Variants of a helical minibinder against ribosomal protein uL14

The binder covers a surface of large ribosomal subunit protein uL14 where several strands expose hydrophobic side chains. On one side lies a loop rich in glycine and isoleucine, and on the other are loops carrying several lysines. All structures and changes in binding described here come from computation, not measurement.

Target sequence: MSKRGRGGSSGEKFRISLGLPVGAVINCADNTGAKNLYIISVKGIIGRLNRLPAAGVGDMVMATVKKGKSEPRKKVHPAGVIRQHRRKDEVFLYFEDNAGVIVNNKGKMKGSAITGPAAKECADLRPRIASNAGSIA

Starting design: GRRELARRALRQFDLRARLVARAVRRLRDDGDDTVEEAVGLLQQALGHIFEDFLRFVRANRLEARREIREARRIMREHVRRMRQ

In silico complex, binder last:
């Protein structure tokens, strides 16, 4: 994790992480009653040893709910990241927020609707999530 | 080889377990969760990354009995510390 944030390395390359790290809080965009998701791990990172895991759009995470109805709270949920407020060194690319939705172990949403857009990358990787989105950006 | 791959997989598991434990401890320390709630979250999260580890071992046909035992020890230690 020595290079997270600014570029870090002198002389060359960009070190800006665009992913959501463990510990990040994102909005929950589904209708399960959860208001947010606290990321506790990123799924499927086997093979990227000695790197701090970070989740991008279309990635699956394990998260807990810090705000919302009591049923989803204090449990670990699988969740898919559907959009991010992202930055690049030379061009700022934004959604208005970072958001995810709760899914089951097969990747099907627990809720039935998504508030706001789902990113194109999420739709390409996670069609079971995208089927509940009103718009794809 | 396969023995080195098993050791690399254990190192990744250890890193993920440390990150999970730190994130859950932050919830406990910030007052968001009680000790009991934090332990429950930690056990669930460690269980999920352990399942990923076992899936990797099986998919690559690794001889990883020692590494599996060590991963279980790592998880027990994190849970013990969370109760402290």
């Amino acid at each position: 994790m020595s290079k997270r944030g600014r570029g870090g390395s002198s002389g060359e390359k960009f070190r800006i992480s665009l992913g959501l790290p463990v510990g990040a809080v994102i909005n929950c965009a589904d209708n399960t009653g959860a208001k947010n998701l606290y990321i506790i791990s990123v799924k499927g990172i086997i093979g990227r040893l000695n790197r701090l895991p970070a989740a991008g759009v279309g990635d699956m995470v394990m998260a807990t709910v810090k705000k919302g109805k009591s049923e989803p709270r204090k449990k670990v949920h699988p969740a898919g990241v559907i959009r991010q407020h992202r930055r690049k060194d030379e061009v700022f690319l934004y959604f208005e927020d970072n958001a995810g939705v709760i899914v089951n172990n097969k990747g099907k949403m627990k809720g039935s609707a998504i508030t706001g857009p789902a990113a194109k990358e999420c739709a390409d990787l996670r069609p079971r999530i995208a089927s509940n989105a009103g718009s794809i950006a | 080889g396969r023995r080195e791959l098993a050791r690399r997989a254990l190192r990744q598991f250890d890193l993920r377990a440390r990150l999970v434990a730190r994130a859950v401890r932050r919830l406990r320390d910030d007052g968001d969760d009680t000790v009991e709630e934090a332990v429950g979250l930690l056990q669930q999260a460690l269980g999920h990354i352990f399942e990923d580890f076992l899936r990797f071992v099986r998919a690559n046909r690794l001889e990883a009995r020692r590494e599996i035992r060590e991963a279980r020890r790592i998880m027990r230690e994190h849970v013990r510390r969370m109760r402290q």

The binder has 84 residues and meets the target with two helices. On helix 1, R8 and Q12 lie against target L49, Q12 also touches target I46, and R16 hydrogen-bonds to the backbone of target V42. Further along, L19 rests on target P53, while A23 and L27 cover target Y38. The binder's acidic D32, D33 and E37 gather around target K74. On helix 2, L41 and Q44 meet target V76, and A45, H48 and F56 meet target I40, M62 and I46, respectively. Each new design is made from, and compared with, the best one so far, called the working design.

The first mutation, D52E, is expected to enhance affinity. The aspartate on helix 2 only grazes target K43, G44 and I46. Glutamate, one methylene longer, hydrogen-bonds to the backbone of target G44 and lies against both that residue and target I46. Binder Q12 also gains a hydrogen bond to the backbone of target G47. Since the charge is unchanged, the likely advantage is reach. D52E is carried forward.

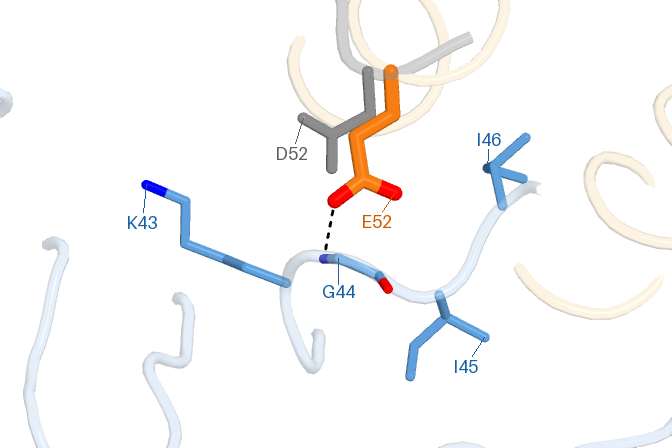
D52E beside target K43, G44, I45 and I46, with the old side chain in gray, the new one in orange and target residues in blue. These views use one predicted model apiece and draw its polar contacts as dashes; only those that persist from model to model count as bonds in the text.

V20A gives a better predicted binder. The valine on helix 1 makes only faint contact with target I40 and S41, and alanine just brushes target I40. The gains appear elsewhere, as binder L19 reaches target V22 and binder I49 reaches target S41. Trimming a branched side chain may let both helices settle closer, and alanine also suits a helix better than valine does. The working design becomes D52E/V20A.

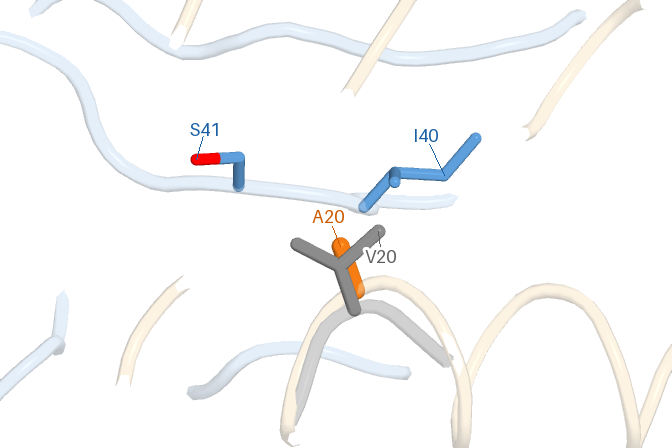
V20A next to target I40 and S41.

The double mutation R16Y/A23Y is expected to reduce affinity sharply. R16, by now only skimming target I45 and I46, gives way to a ring that lies on both and on target P53. Y23 touches target G23 and Y38 but lacks the hydrogen bond that the A23 backbone makes to that tyrosine. Binder D32 and D33 also lose their bonds to target K74, and D33 replaces D32 as the partner of target K66. The added bulk may disturb how the helix sits, though neither tyrosine can be blamed alone. Both are dropped.

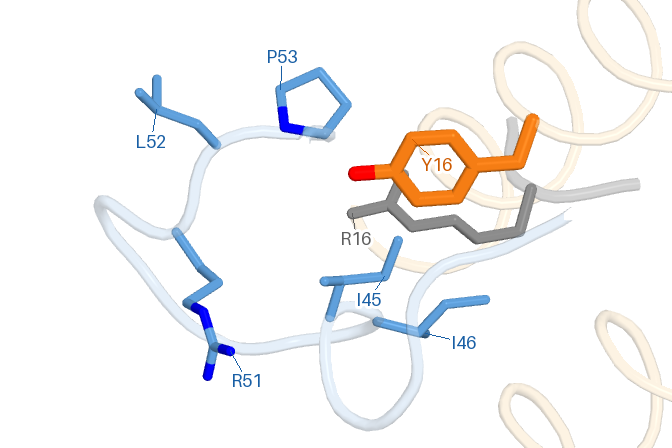
R16Y with target I45, I46, R51 and P53.

With L41G, the design is a far poorer predicted binder. This leucine on helix 2 nestles among target T64, K74, K75 and V76, whereas glycine retains only a trace of contact with target V76. The bonds from binder D32 and D33 to target K74 disappear too. Removing the side chain probably leaves a gap, and glycine may also loosen the helix. L41 stays.

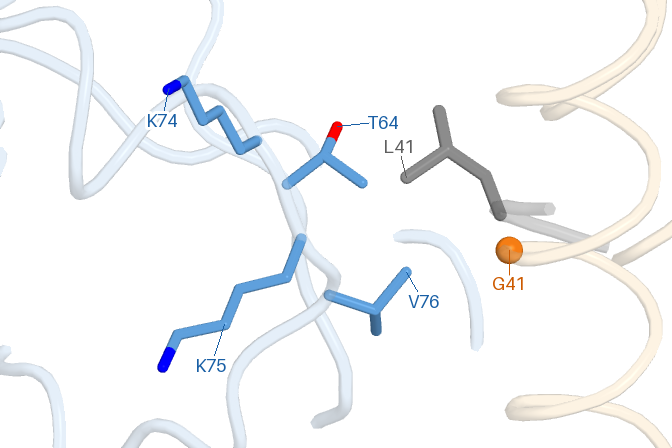
L41G among target T64, K74, K75 and V76.

Together, R16V/D33V are expected to enhance affinity. V16 sits against target I45, a nonpolar neighbor that arginine hardly reaches. In the binder's loop, V33 gives up the salt bridge to target K74 and finds no stable partner, and D32 loses its backbone bond to that lysine. Meanwhile binder F13 and F53 close onto target I46, and A20 onto target I40. The added hydrophobic contact plausibly outweighs the lost polar bonds, but the credit belongs to the pair. The working design is now D52E/V20A/R16V/D33V.

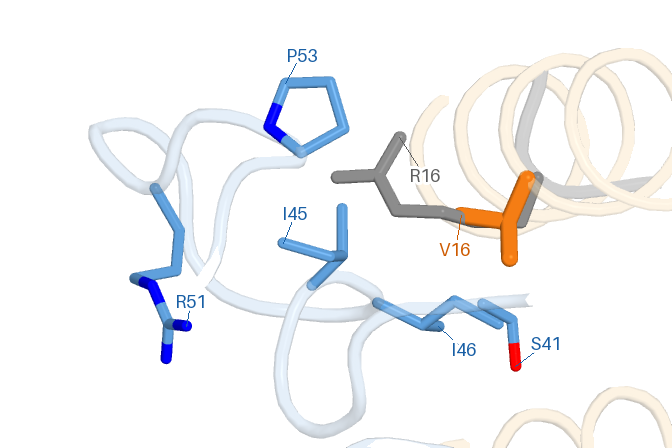
R16V near target S41, I45, I46 and P53.

Q44I leaves predicted affinity about the same. The glutamine on helix 2 both touches target V76 and hydrogen-bonds to its backbone, while isoleucine keeps only the packing. Either that bond is worth little, or a more hydrophobic contact makes up for it. The working design keeps Q44.

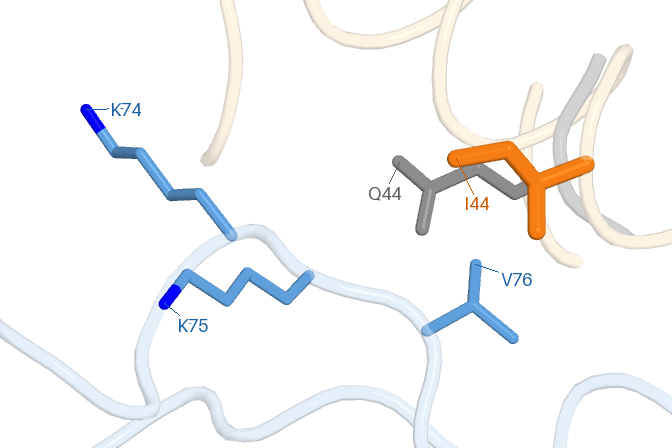
Q44I alongside target K74, K75 and V76.

R8L is neither a better nor a poorer predicted binder. Arginine, near the start of helix 1, lies against target L49, which the shorter leucine scarcely reaches. Weakening this contact has no clear cost, suggesting that it contributes little. The mutation is not kept.

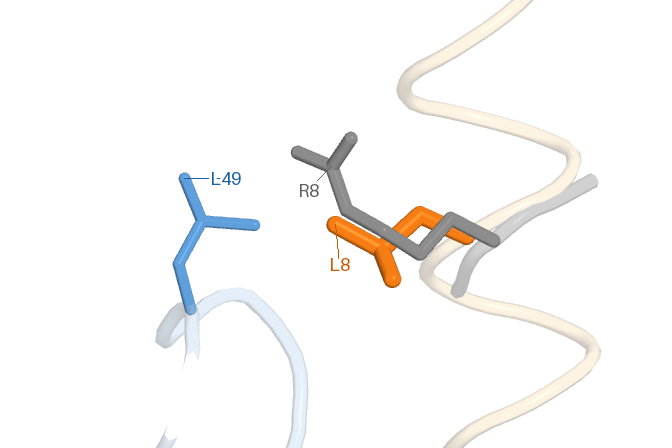
R8L and target L49.

Little change in affinity is expected from Q12R/Q44E. Q12 rests on target I46 and hydrogen-bonds to the backbone of target I45, G47 and R48. Arginine keeps the packing and bonds to the backbone of target I45, R48 and R51. On helix 2, E44 reproduces both of glutamine's interactions with target V76. Each replacement appears to do much the same job as the original, and the working design is unchanged.

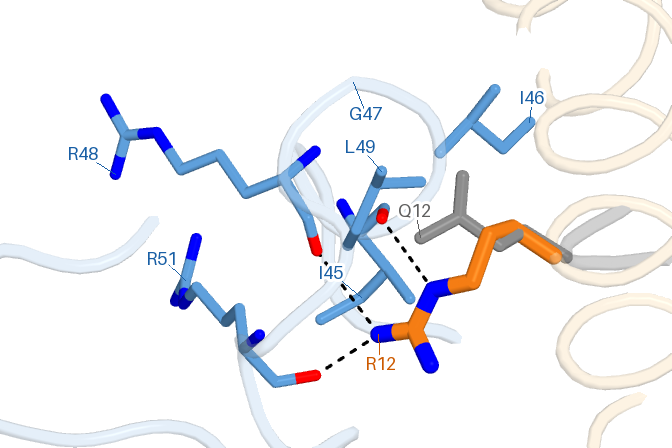
Q12R at the target loop containing I45, I46, G47, R48 and R51.

F13Y/A20F makes a much poorer predicted binder. Y13 stays on target I46, and F20 spreads over target V22, I40 and S41, where alanine touches only I40. Binder L19 loses target V22, binder L41 loses target K74, and Q12 trades its backbone partner, target G47, for target R51. Crowding at position 20 would agree with the earlier preference for alanine over valine, although the new hydroxyl at position 13 may also matter. Neither mutation is retained.

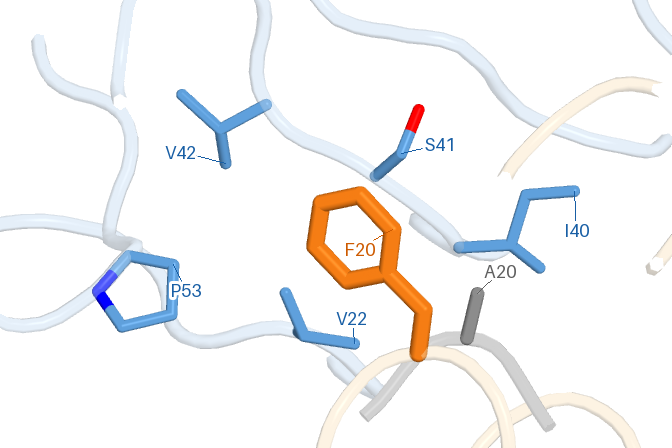
A20F facing target V22, I40 and S41.

E52V is expected to reduce affinity greatly. In the working design, glutamate hydrogen-bonds to the backbone of target G44 and I45. Valine still touches target I46, but its side chain can form neither bond. Binder Q12 also loses its bonds to target G47 and R48, and A20 comes away from target I40. The carboxylate seems to hold the target loop in a way that supports other contacts, so E52 stays.

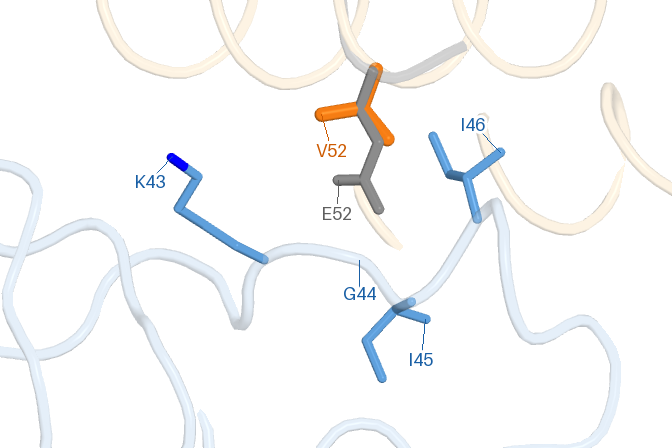
E52V beside target K43, G44, I45 and I46.

The E37L design is a comparable predicted binder. Glutamate, early in helix 2, lies along target K74 and forms a salt bridge with it. Leucine keeps the contact without the charge pairing, and binder L41 loses touch with the same lysine. Exposed salt bridges often add little because water competes for both charges, which may be the case here. E37 is left in place.

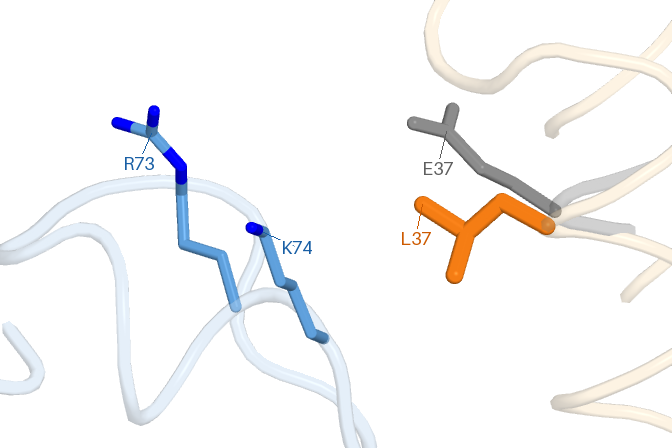
E37L with target R73 and K74.

Combining E52I/F53Y yields a far poorer predicted binder. Beforehand, both of these helix 2 residues touch target I46, and E52 bonds to the backbone of target G44 and I45. The new design cannot be placed reliably on the target, so there are no new contacts to interpret. Loss of the carboxylate is a likely cause given E52V, but F53Y may contribute. The pair is set aside.

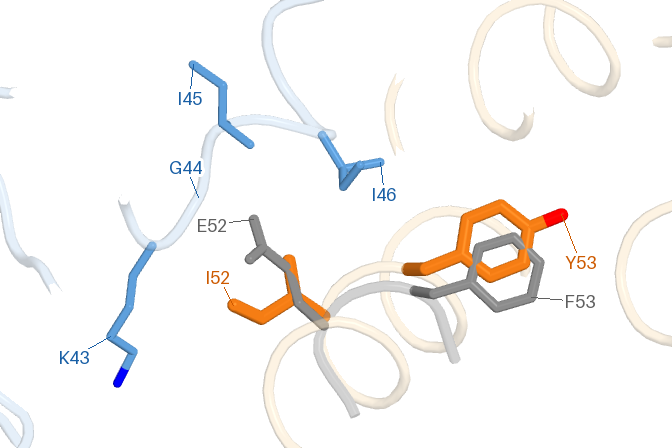
E52I/F53Y shown with target K43, G44, I45 and I46.

V16M is expected to leave affinity roughly unchanged. Valine touches target I45, and the longer, flexible methionine extends to target S41, V42 and P53 as well. Binder E52 gains a bond to the backbone of target I46, while A20 loses target I40. There appears to be room for a larger side chain here, yet the extra contacts bring no net gain. V16 remains.

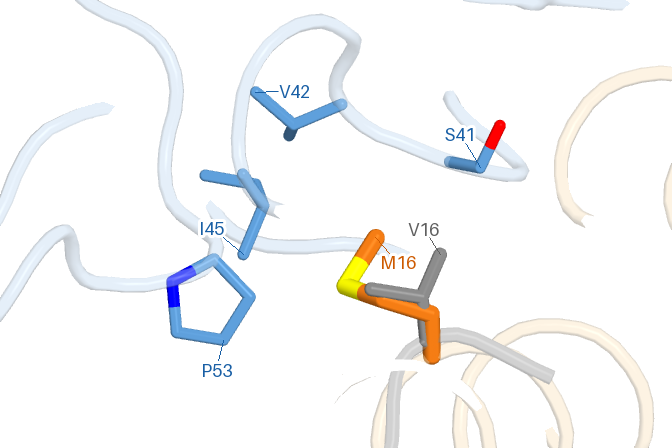
V16M among target S41, V42, I45 and P53.

A large reduction in affinity is expected for V24W/R26F, both on helix 1. Tryptophan keeps valine's contact with target I40 and adds target T64, while position 26 stays at the fringe of target Y38. Further away, binder F13 and A20 lose their packing on target I46 and I40, and Q12 loses its bond to target G47. The tryptophan may prop the helix away from the target, but its effect is not separated from that of R26F. Both are discarded.

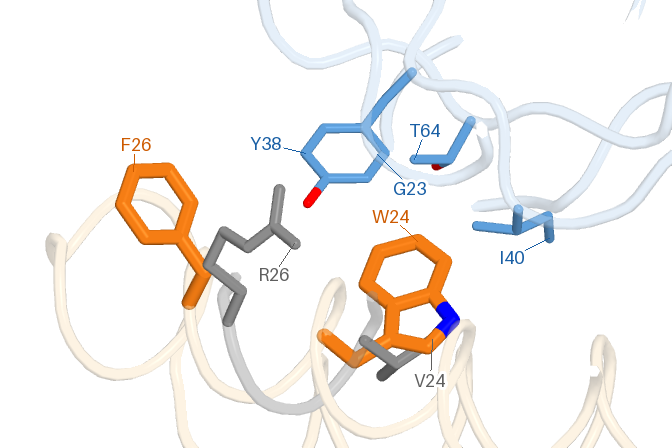
V24W/R26F near target G23, Y38, I40 and T64.

On its own, Q12R is about as good a predicted binder as the working design. Arginine remains against target I46 and bonds to the backbone of target I45 and R51, giving up glutamine's bonds to target G47 and R48. Binder R26 picks up a hydrogen bond to target Y38. As with Q12R/Q44E, the loop seems to accept either long hydrogen-bond donor. Q12 is retained.

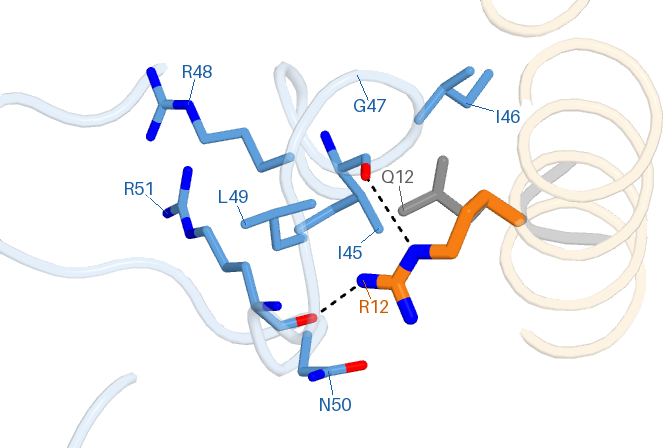
Q12R along the target loop from I45 to R51.

Q12V/L27W is expected to reduce affinity substantially. Valine touches target L49 and P53 but loses glutamine's contact with target I46 and all its hydrogen bonds to the loop backbone. At the other end of helix 1, tryptophan keeps leucine's contacts with target Y38 and K66 and adds target T64. The lost bonds are a plausible cause, though the bulk at position 27 cannot be ruled out. Neither mutation is carried forward.

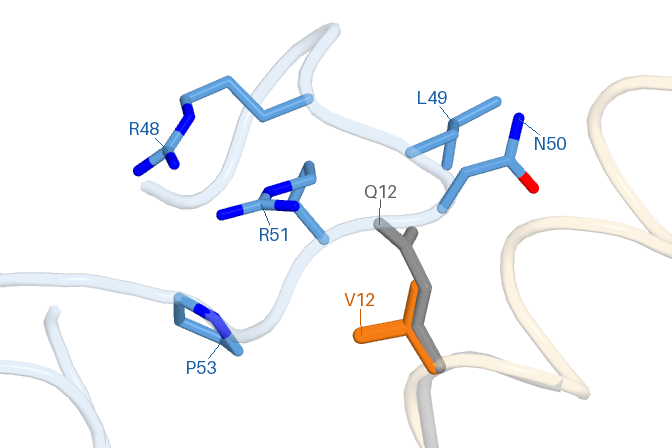
Q12V near target R48, L49, R51 and P53, with the old binder overlaid on the new pose.

A23E produces a much poorer predicted binder. Glutamate still touches target Y38 and forms a salt bridge with target K66, but the hydrogen bond from the binder backbone to the tyrosine is gone. The binder shifts on the target, with Q12 losing its bonds to target I45 and G47 and F13 leaving target I46. As R16Y/A23Y also suggests, this position may need a small side chain so that the backbone can approach closely. A23 stays.

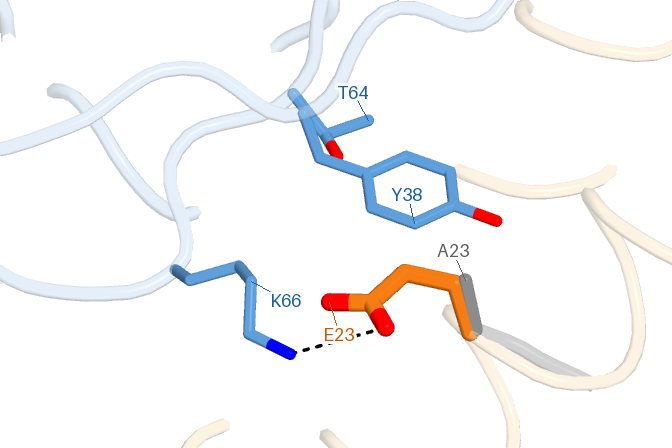
A23E beside target Y38, T64 and K66, with the old binder overlaid on the new pose.

Predicted affinity holds about steady with L27E. Leucine lies against target Y38 and K66, whereas glutamate keeps the tyrosine contact and hydrogen-bonds to target T64. Binder A23 takes over from A20 against target I40, and binder I49 loses target S41. The new polar bond may offset the lost packing. The working design keeps L27.

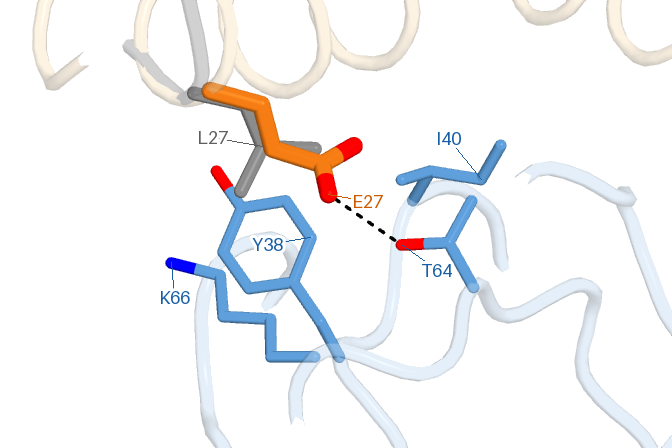
L27E with target Y38, I40, T64 and K66.

F13I is expected to have little effect on affinity. Isoleucine rests on target I46 as phenylalanine does, and binder L15 gains contact with target P53. A hydrophobic side chain seems sufficient here, with no need for an aromatic ring. The mutation is not adopted.

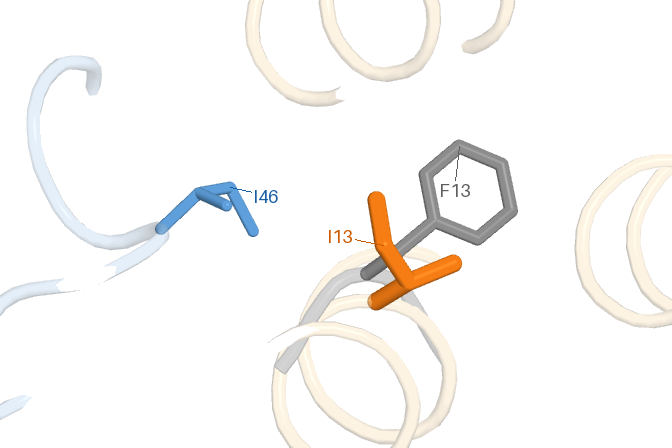
F13I next to target I46.

The best design overall carries R16V/V20A/D33V/D52E. It is a far better predicted binder than the starting design, and its interface is modelled with confidence.

Final sequence: GRRELARRALRQFDLVARLAARAVRRLRDDGDVTVEEAVGLLQQALGHIFEEFLRFVRANRLEARREIREARRIMREHVRRMRQ

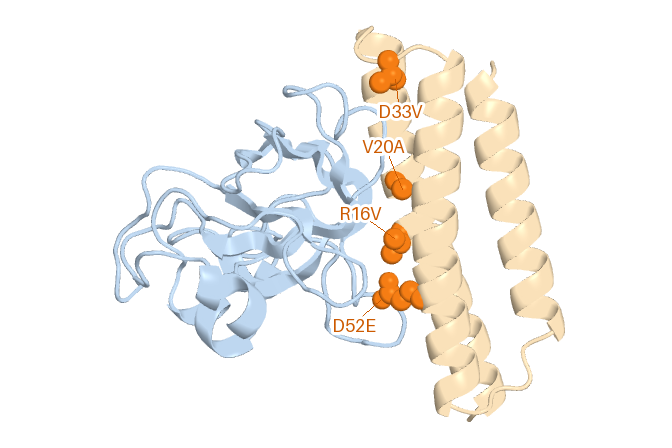
The whole final complex, with the target in pale blue, the binder in pale orange and the side chains of R16V/V20A/D33V/D52E as orange spheres.

The predictions favor a binder that holds the backbone of the target's G44 to R48 loop with long polar side chains. Binder position 52 wants glutamate, which outperforms both the shorter aspartate and the nonpolar valine, and position 12 accepts glutamine or arginine. Around these bonds, hydrophobic residues at binder positions 13, 16, 53 and 56 cover target I45 and I46, with phenylalanine or isoleucine serving at 13 and valine or methionine at 16. Across the site, the predictions favor keeping binder L41 against target K74, K75 and V76.

Where helix 1 crosses target Y38 and I40, small side chains are preferred: alanine at binder positions 20 and 23, and probably nothing much larger than valine at 24. Every design with an aromatic residue at one of these positions is a far poorer predicted binder, although each also carries a second mutation. Binder positions 8, 27, 37 and 44 each tolerate a change in chemistry, and the individual salt bridges to target K74 appear dispensable. The changes to avoid are crowding helix 1 against the strands, removing the side chain at position 41, and giving up hydrogen bonds to the glycine-rich loop in return for packing alone.